# Antibody variants against a bacterial acyl carrier protein

A phenylalanine on one helix of the target, a bacterial acyl carrier protein, meets both chains of the starting antibody Fv. The site around it mixes leucines and other phenylalanines with polar and charged side chains. Every structure here is predicted, and every effect comes from comparing computed interfaces, not from measurement.

Target sequence: MSQDVLAKLIDVASQHFKVDRTTLTPETDFFKELGINSFQALSLLSEIEKKFSIEIPDYELQGVNTFNQLAEVISSRIG

Starting design: VH: QITLKESGPTLVKPTQTLTLTCTFSGFSLTMKFYGLSWIRQPPGKALEWLALIERQPSGTNNPSLKSRLTVTKDTSKNQVVLTMTNMDPVDTATYYCARLVRTLRYLYWGQGTLVTVSS VL: DIQMTQSPSSLSTSVGDRVTITCRASQGISWALAWYQQKPGKAPKLLIYEASSLESGVASRFSGSGSGTDFTFTISSLQPEDVATYFCQQGYTENATFGQGTKLEIK

Here is the predicted structure of the unmutated complex.
Amino acid sequence: MSQDVLAKLIDVASQHFKVDRTTLTPETDFFKELGINSFQALSLLSEIEKKFSIEIPDYELQGVNTFNQLAEVISSRIG
Amino acid sequence: QITLKESGPTLVKPTQTLTLTCTFSGFSLTMKFYGLSWIRQPPGKALEWLALIERQPSGTNNPSLKSRLTVTKDTSKNQVVLTMTNMDPVDTATYYCARLVRTLRYLYWGQGTLVTVSS
Amino acid sequence: DIQMTQSPSSLSTSVGDRVTITCRASQGISWALAWYQQKPGKAPKLLIYEASSLESGVASRFSGSGSGTDFTFTISSLQPEDVATYFCQQGYTENATFGQGTKLEIK
Repeated sequence: MSQDVLAKLIDVASQHFKVDRTTLTPETDFFKELGINSFQALSLLSEIEKKFSIEIPDYELQGVNTFNQLAEVISSRIG
Repeated sequence: QITLKESGPTLVKPTQTLTLTCTFSGFSLTMKFYGLSWIRQPPGKALEWLALIERQPSGTNNPSLKSRLTVTKDTSKNQVVLTMTNMDPVDTATYYCARLVRTLRYLYWGQGTLVTVSS
Repeated sequence: DIQMTQSPSSLSTSVGDRVTITCRASQGISWALAWYQQKPGKAPKLLIYEASSLESGVASRFSGSGSGTDFTFTISSLQPEDVATYFCQQGYTENATFGQGTKLEIK
């Protein structure tokens, strides 16, 4: 489940940001390493919420900077 | 509870530089997955997006106004400052700061401040 | 930039009537459209996001539909407090653009 979520998340992010999938790891930081701006981050979040049919409260996103961390939040909301 | 408030001069002469401050509470510029923008509305006209604040010292600016706009932030004071050079009467508008949230909508707005540019 | 064109520019109708306002984008924006209400001297108030989703605390008489380039905003039964200007906003690009607005009045 968590590994499947992580793989889907990285795939979505690779397509969304037009970044080579092979450069993305579970520990890749969206903001520091990919230089994602606030619009791009919110746009990705919106796409993820639709893909997984979930809604993530803002407080659960505090401290989330990497694909692995975001995948864990997504996994906790799938149900 | 999220609040935003615009402050600065209400009257500016042509060619002068406008400086507006947005002071906010209930969130921090160090938080992720948020957006904060300056948006203006000339009297009786459509809203016009000016700039989106980034976590870096400067924000992303409207291309049509890029050379005139500077956006800076002070994370410790929860403030964002808009500087707009060479003001002209056509720049008369109500200036808002607004927070962009998930699903790409502006949910939280300041009350706005009317800036009149005239001789 | 993506241009947003609203129709009509103004509308005068009766309490209880159904109101329909349209918004057209100059290119496809998927479902990335929001509707706002603005009363004189006030900041915009968000009503509808993602074309059809009702913002929390907004009355159920407000609704939206559409995707791609053509979007519709509806008030099912106009109330006196709905006198305002309504406008759309595309959220497809970071350079958000807004419709010119529809001024709604009661006869």

Numbering runs sequentially along each chain and follows no antibody convention. Each design is made from the baseline, meaning the best design so far, and is compared with it.

Design 1. Heavy-chain F33G is paired with light-chain T93I. F33, in CDR-H1, nestles among target F30, F31, A41, L45, L61 and V64, while T93 only grazes target F39. The modelled interface deteriorates sharply, and the start remains the baseline. No reliable pose emerges, so the new contacts are unknown. Removing an aromatic ring from a hydrophobic pocket is the likeliest cause, although the light-chain mutation may contribute.

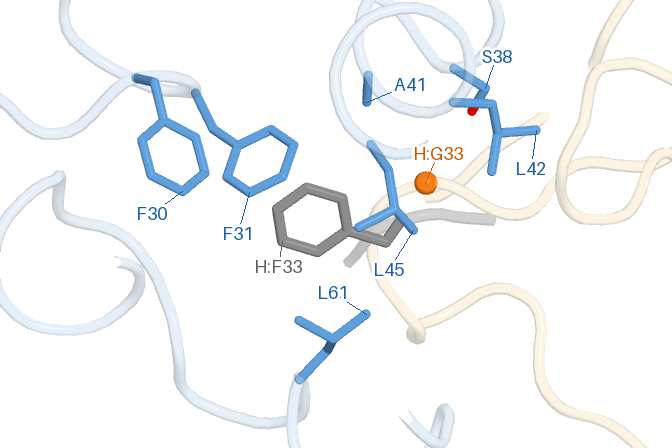
Heavy-chain F33G near target F30, F31, A41, L45 and L61, with the old side chain gray, the new one orange and target residues blue. Each close-up shows one of several predicted models, with close polar atoms joined by dashes; the text goes by what most predictions agree on, which may be fewer bonds.

Design 2. Heavy-chain L100Q replaces a CDR-H3 leucine that rests against target L42. Predicted affinity is lower, and the leucine stays. The complex cannot be modelled with confidence, but glutamine is of roughly similar size, which suggests that its polar amide is a poor partner for the target's leucine.

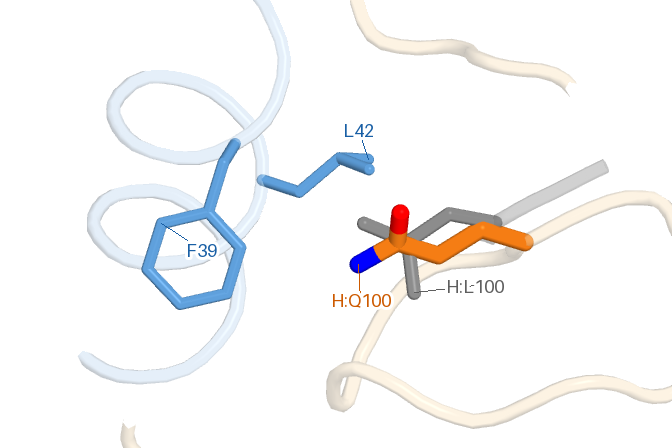
Heavy-chain L100Q beside target F39 and L42.

Design 3. Heavy-chain E54S and light-chain E94D shorten two glutamates. E54 lies against target N37 and hydrogen-bonds to the backbone of target S38, while E94 hydrogen-bonds to N37 and leans on target F39. The pair is predicted to diminish binding and is dropped. The shorter side chains may fail to reach their partners, but the pose is uncertain and the two effects cannot be separated.

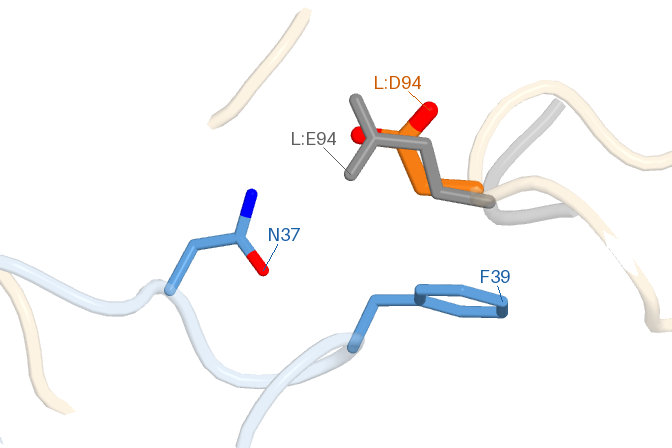
Light-chain E94D beside target N37 and F39.

Design 4. Heavy-chain V101F puts a ring in place of a valine that just brushes target L42. The modelled interface deteriorates, so valine is retained. There is no dependable structure to explain why. One possibility is that the loop cannot house the extra bulk without shifting its neighbours.

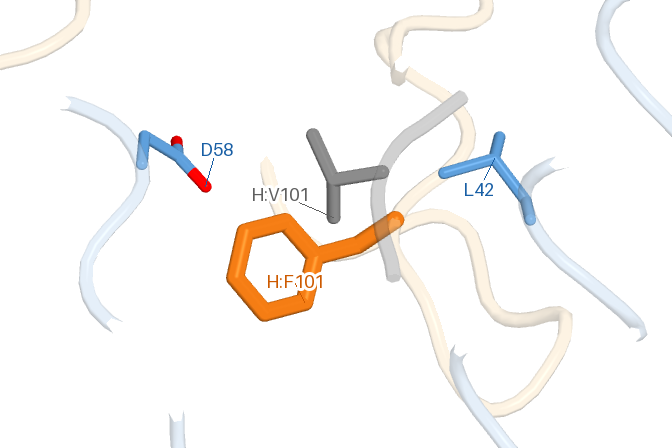
Heavy-chain V101F with target L42 and D58.

Design 5. Heavy-chain K32G/R102S removes two positive side chains. K32 contacts target F31 and hydrogen-bonds to target N65, while R102 lies on target L45 and forms a salt bridge with target E49. Predicted affinity is about the same, and the baseline stands. G32 hardly reaches the old partners, whereas S102 keeps the L45 contact and hydrogen-bonds to E49. Neither charge seems essential, though opposing effects could be cancelling.

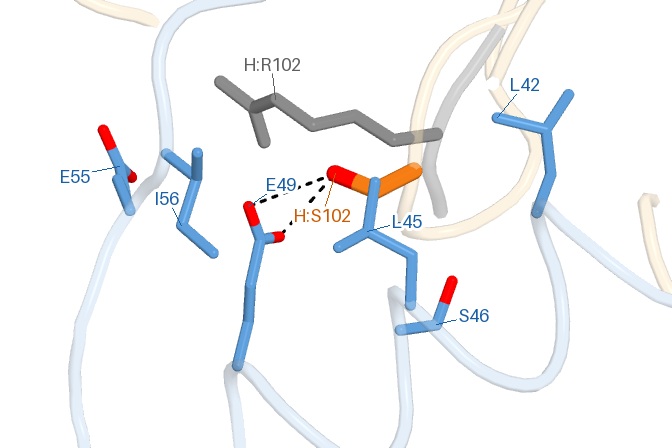
Heavy-chain R102S near target L45, S46, E49 and E55.

Design 6. Heavy-chain G35T/L100V/R102L alters three residues facing one target helix. G35 skims target S38 and L42, L100 rests on L42, and R102 engages target L45 and E49. Predicted affinity is far lower, and none of the mutations is kept. With no trustworthy pose, the cause is open. Valine may fall short of L42, and leucine at 102 cannot offer E49 the polar partner that arginine or serine does.

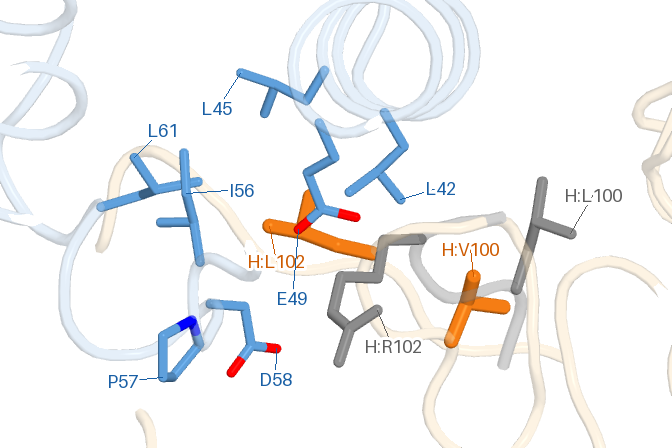
Heavy-chain L100V/R102L among target L42, L45, E49, D58 and L61.

Design 7. Heavy-chain G35E gives an acidic side chain to the glycine that skims target S38 and L42. The modelled interface holds roughly steady, and the baseline keeps its glycine. E35 makes only glancing contact with L42, while heavy-chain L100 takes over from heavy-chain L52 against target F39. There appears to be room for a side chain here, though a carboxylate gains little beside a leucine.

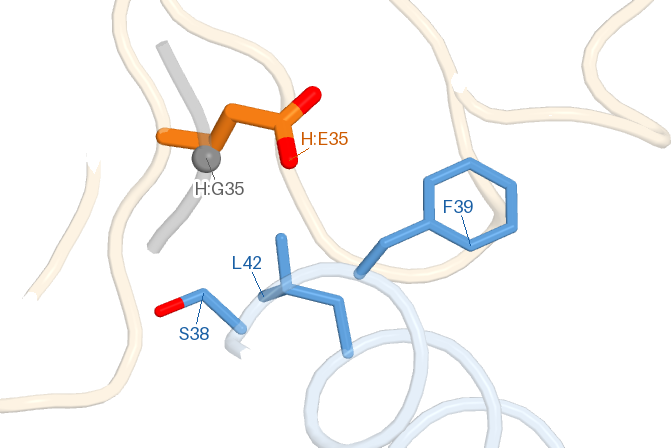
Heavy-chain G35E facing target S38, F39 and L42.

Design 8. Heavy-chain K32T/G35V changes the lysine that meets target F31 and N65, along with the glycine near target S38 and L42. The pair is predicted to boost binding and becomes the baseline. T32 stays against F31 and hydrogen-bonds to target Q62 and to the backbone of target L61 and G63. V35 fits against target S38, F39 and L42. Nearby, heavy-chain F33 trades target F30 and V64 for S38 and L42, and the backbone of heavy-chain T30 bonds to Q62. Both a compact polar group and a nonpolar filler could help, so neither earns sole credit.

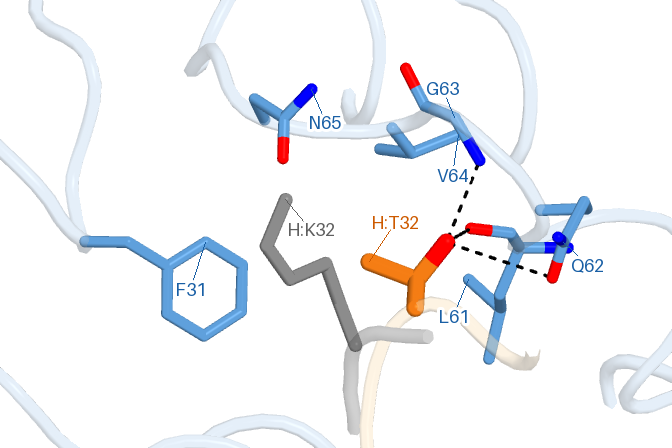
Heavy-chain K32T with target F31 and the stretch from L61 to N65.

Design 9. Heavy-chain T103G strips the side chain from a residue whose backbone hydrogen-bonds to target S46. The modelled interface improves, and the mutation joins the baseline. The same bond persists, so the contacts do not explain the gain. Glycine allows backbone angles that threonine disfavours, and it may let CDR-H3 settle with less strain.

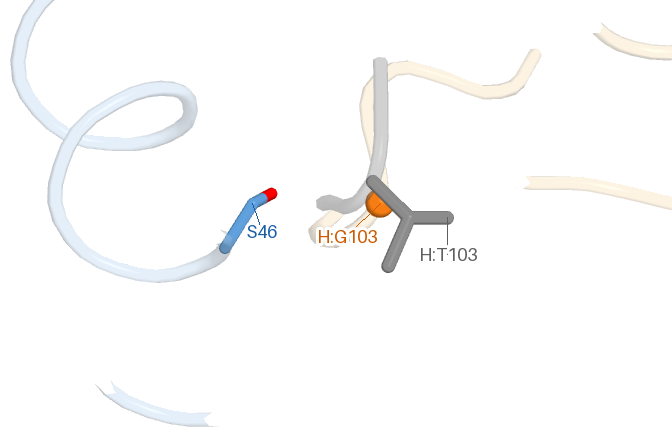
Heavy-chain T103G next to target S46.

Design 10. Heavy-chain V35L/E54Q/R102K makes three conservative exchanges. In the baseline, V35 touches target S38, F39 and L42, and E54 contacts target N37 and hydrogen-bonds to both the backbone and side chain of S38. R102 lies on target L45 and forms salt bridges with target E49 and E55. Predicted affinity is lower, and the set is discarded. L35 keeps the same partners. Q54 loses the bond to the S38 side chain but gains one to the F39 backbone, and K102 gives up E55 while bonding to the backbone of target I56. The altered polar contacts or crowding by leucine could each be responsible.

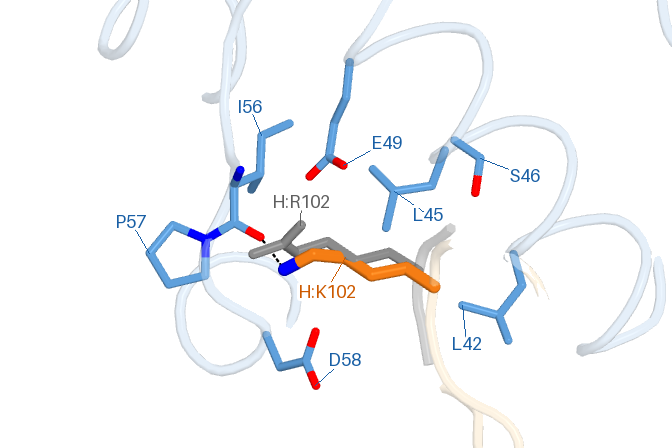
Heavy-chain R102K near target L45, E49, I56 and D58.

Design 11. Heavy-chain Q56I/V101T/L104F spans CDR-H2 and CDR-H3. Q56 grazes the target loop from G35 to N37, V101 brushes target L42 and D58, and L104 sits against target F39, L42 and S43. The combination is predicted to diminish binding greatly, leaving the baseline in place. I56 rests on N37 and T101 remains peripheral. F104 lies on target S43 and S46, away from F39 and L42, and heavy-chain F33 also loses L42. The rigid ring probably fits poorly where leucine sat, though the other mutations may share the blame.

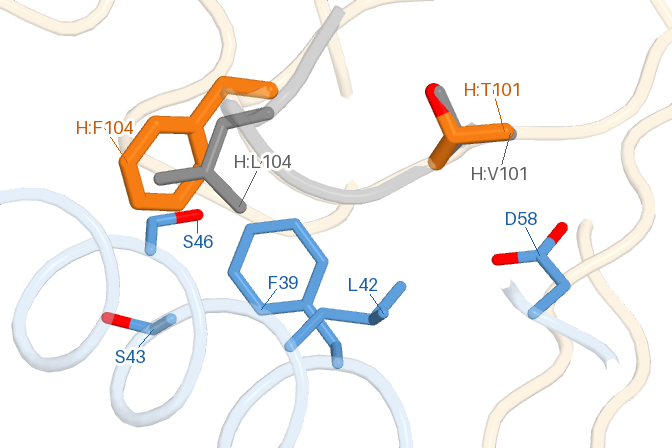
Heavy-chain V101T/L104F with target F39, L42, S43, S46 and D58.

Design 12. Heavy-chain M31N/R55F/R102S replaces three long side chains. M31 lies on target D58, R55 lies on target F31, and R102 contacts target L45 while pairing with target E49 and E55. Predicted affinity is much higher, making this the baseline. N31 hydrogen-bonds to the D58 backbone and touches target Q62, F55 covers F31 and target N37, and S102 keeps L45 and hydrogen-bonds to E49. CDR-H1 also adjusts: T32 exchanges bonds to target L61 and Q62 for a backbone bond to target S38, F33 regains target F30, and Y34 bonds to D58. Since R102S was part of a neutral pair in design 5, the aromatic contact at 55 and the amide at 31 are the likelier contributors, but neither is tested alone.

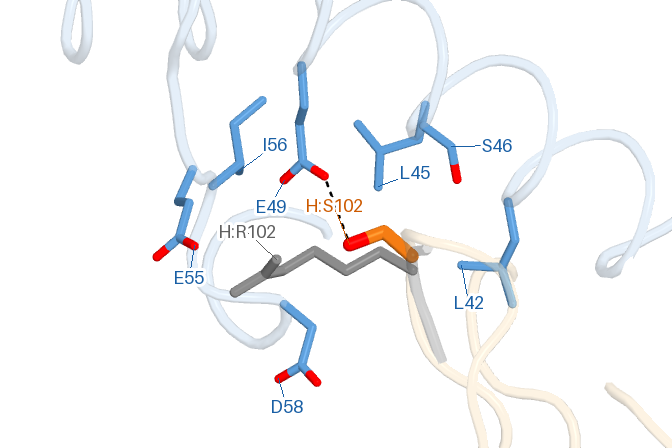
Heavy-chain R102S among target L45, E49, E55 and D58.

Design 13. Heavy-chain T32W enlarges a residue that touches target F31 and bonds through its backbone to target S38. The modelled interface deteriorates, and threonine stays. W32 keeps those contacts, reaches target A41, L42 and L61, and bonds to the backbone of target V64. However, heavy-chain N31 loses target D58 and Q62, and heavy-chain F33 moves off target F30. Tryptophan seems to compete for the pocket that F33 occupies, gaining contacts at its neighbours' expense.

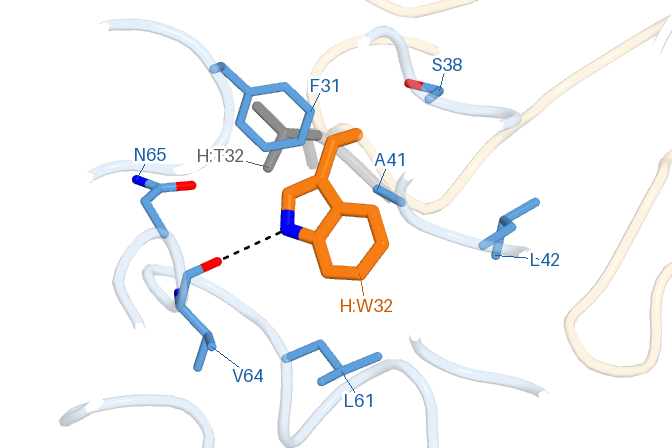
Heavy-chain T32W among target F31, S38, A41, L42, L61 and V64.

Design 14. Heavy-chain T32G/Y34V trims the threonine beside target F31 and S38, and the tyrosine that rests on and hydrogen-bonds to target D58. Predicted affinity barely changes, so the baseline is retained. G32 preserves the backbone bond to S38, while V34 leaves D58 and only skims S38. New contacts may offset the losses: heavy-chain T30, F33 and L52 pick up target Q62, L45 and F39, respectively.

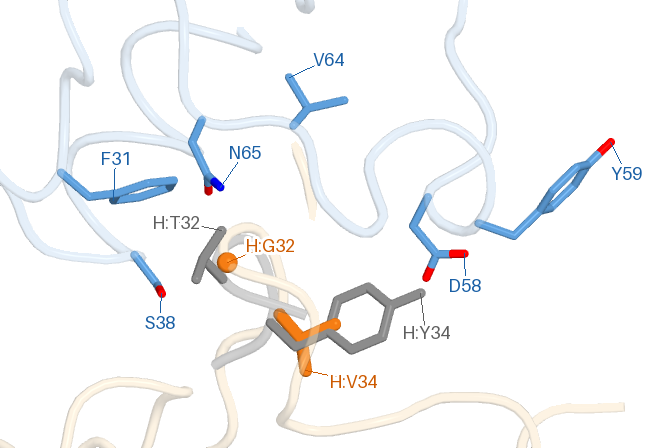
Heavy-chain T32G/Y34V near target F31, S38, D58 and Y59.

Design 15. Light-chain G91K places a long, charged side chain on a CDR-L3 glycine that scarcely contacts target F39. The modelled interface deteriorates severely, and the mutation is rejected. K91 now presses on F39, and heavy-chain L104 loses its contact with that ring. Lysine apparently displaces a well-matched hydrophobic partner and may pay a further cost for partly burying its charge.

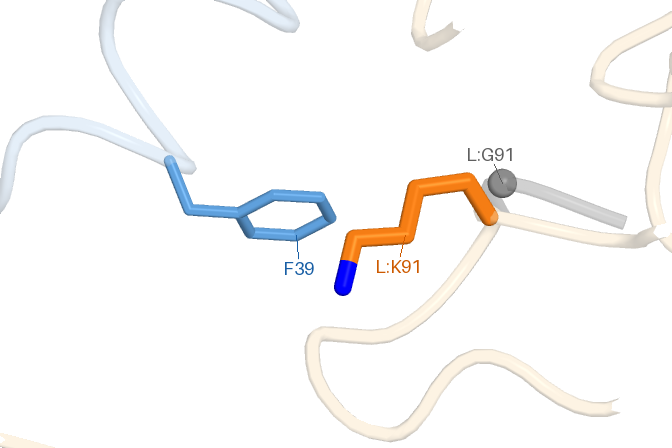
Light-chain G91K beside target F39.

Design 16. Light-chain T93D puts a negative charge on another residue at the fringe of target F39. Predicted affinity is essentially level, and the baseline is unchanged. D93 makes the same marginal contact, which suggests that this position lies far enough out to tolerate a charge.

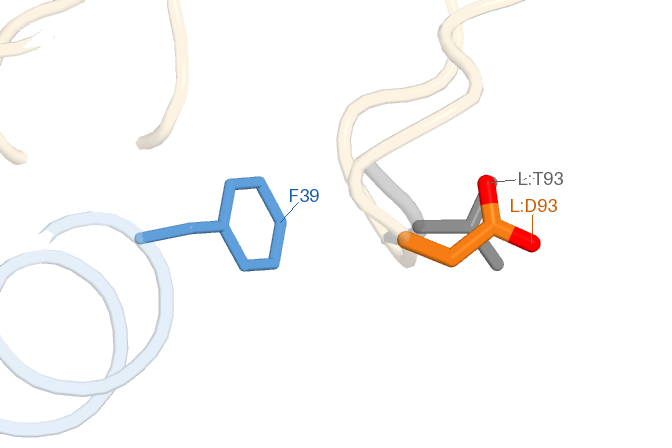
Light-chain T93D beside target F39.

The best design overall is design 12, which carries heavy-chain M31N/K32T/G35V/R55F/R102S/T103G and the original light chain. Its predicted affinity is far higher than that of the start, and its interface is modelled with confidence.

Final design: VH: QITLKESGPTLVKPTQTLTLTCTFSGFSLTNTFYVLSWIRQPPGKALEWLALIEFQPSGTNNPSLKSRLTVTKDTSKNQVVLTMTNMDPVDTATYYCARLVSGLRYLYWGQGTLVTVSS VL: DIQMTQSPSSLSTSVGDRVTITCRASQGISWALAWYQQKPGKAPKLLIYEASSLESGVASRFSGSGSGTDFTFTISSLQPEDVATYFCQQGYTENATFGQGTKLEIK

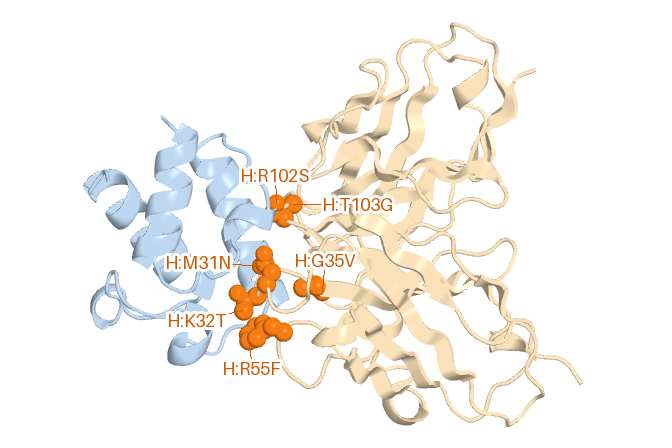
The whole final complex, with the target pale blue, the binder pale orange and the side chains that differ from the start as orange spheres.

The predictions favour a binder that covers two hydrophobic patches. At the first, heavy-chain F33 sets an aromatic ring among target F30, F31, A41 and L61, and heavy-chain F55 adds another against F31. At the second, heavy-chain L100 and L104 lay aliphatic side chains over target F39 and L42, with the compact heavy-chain V35 alongside. Most of these preferences are inferred from mutations made in groups.

Around the patches, the favoured design supplies polar partners. Heavy-chain E54 and light-chain E94 reach target S38 and N37, heavy-chain N31, Y34 and R99 meet target D58, and light-chain E50 pairs with target K50. A serine at heavy-chain 102 suffices for target E49, glycine is preferred to threonine at heavy-chain 103, and a small residue suits heavy-chain 32.

The predictions disfavour emptying the aromatic pocket, making heavy-chain 100 polar, or shortening both glutamates near target N37. They also disfavour large rings at heavy-chain 32 and 101, and probably 104, as well as lysine at light-chain 91. Added bulk is most suspect where it would push an existing hydrophobic partner off the target.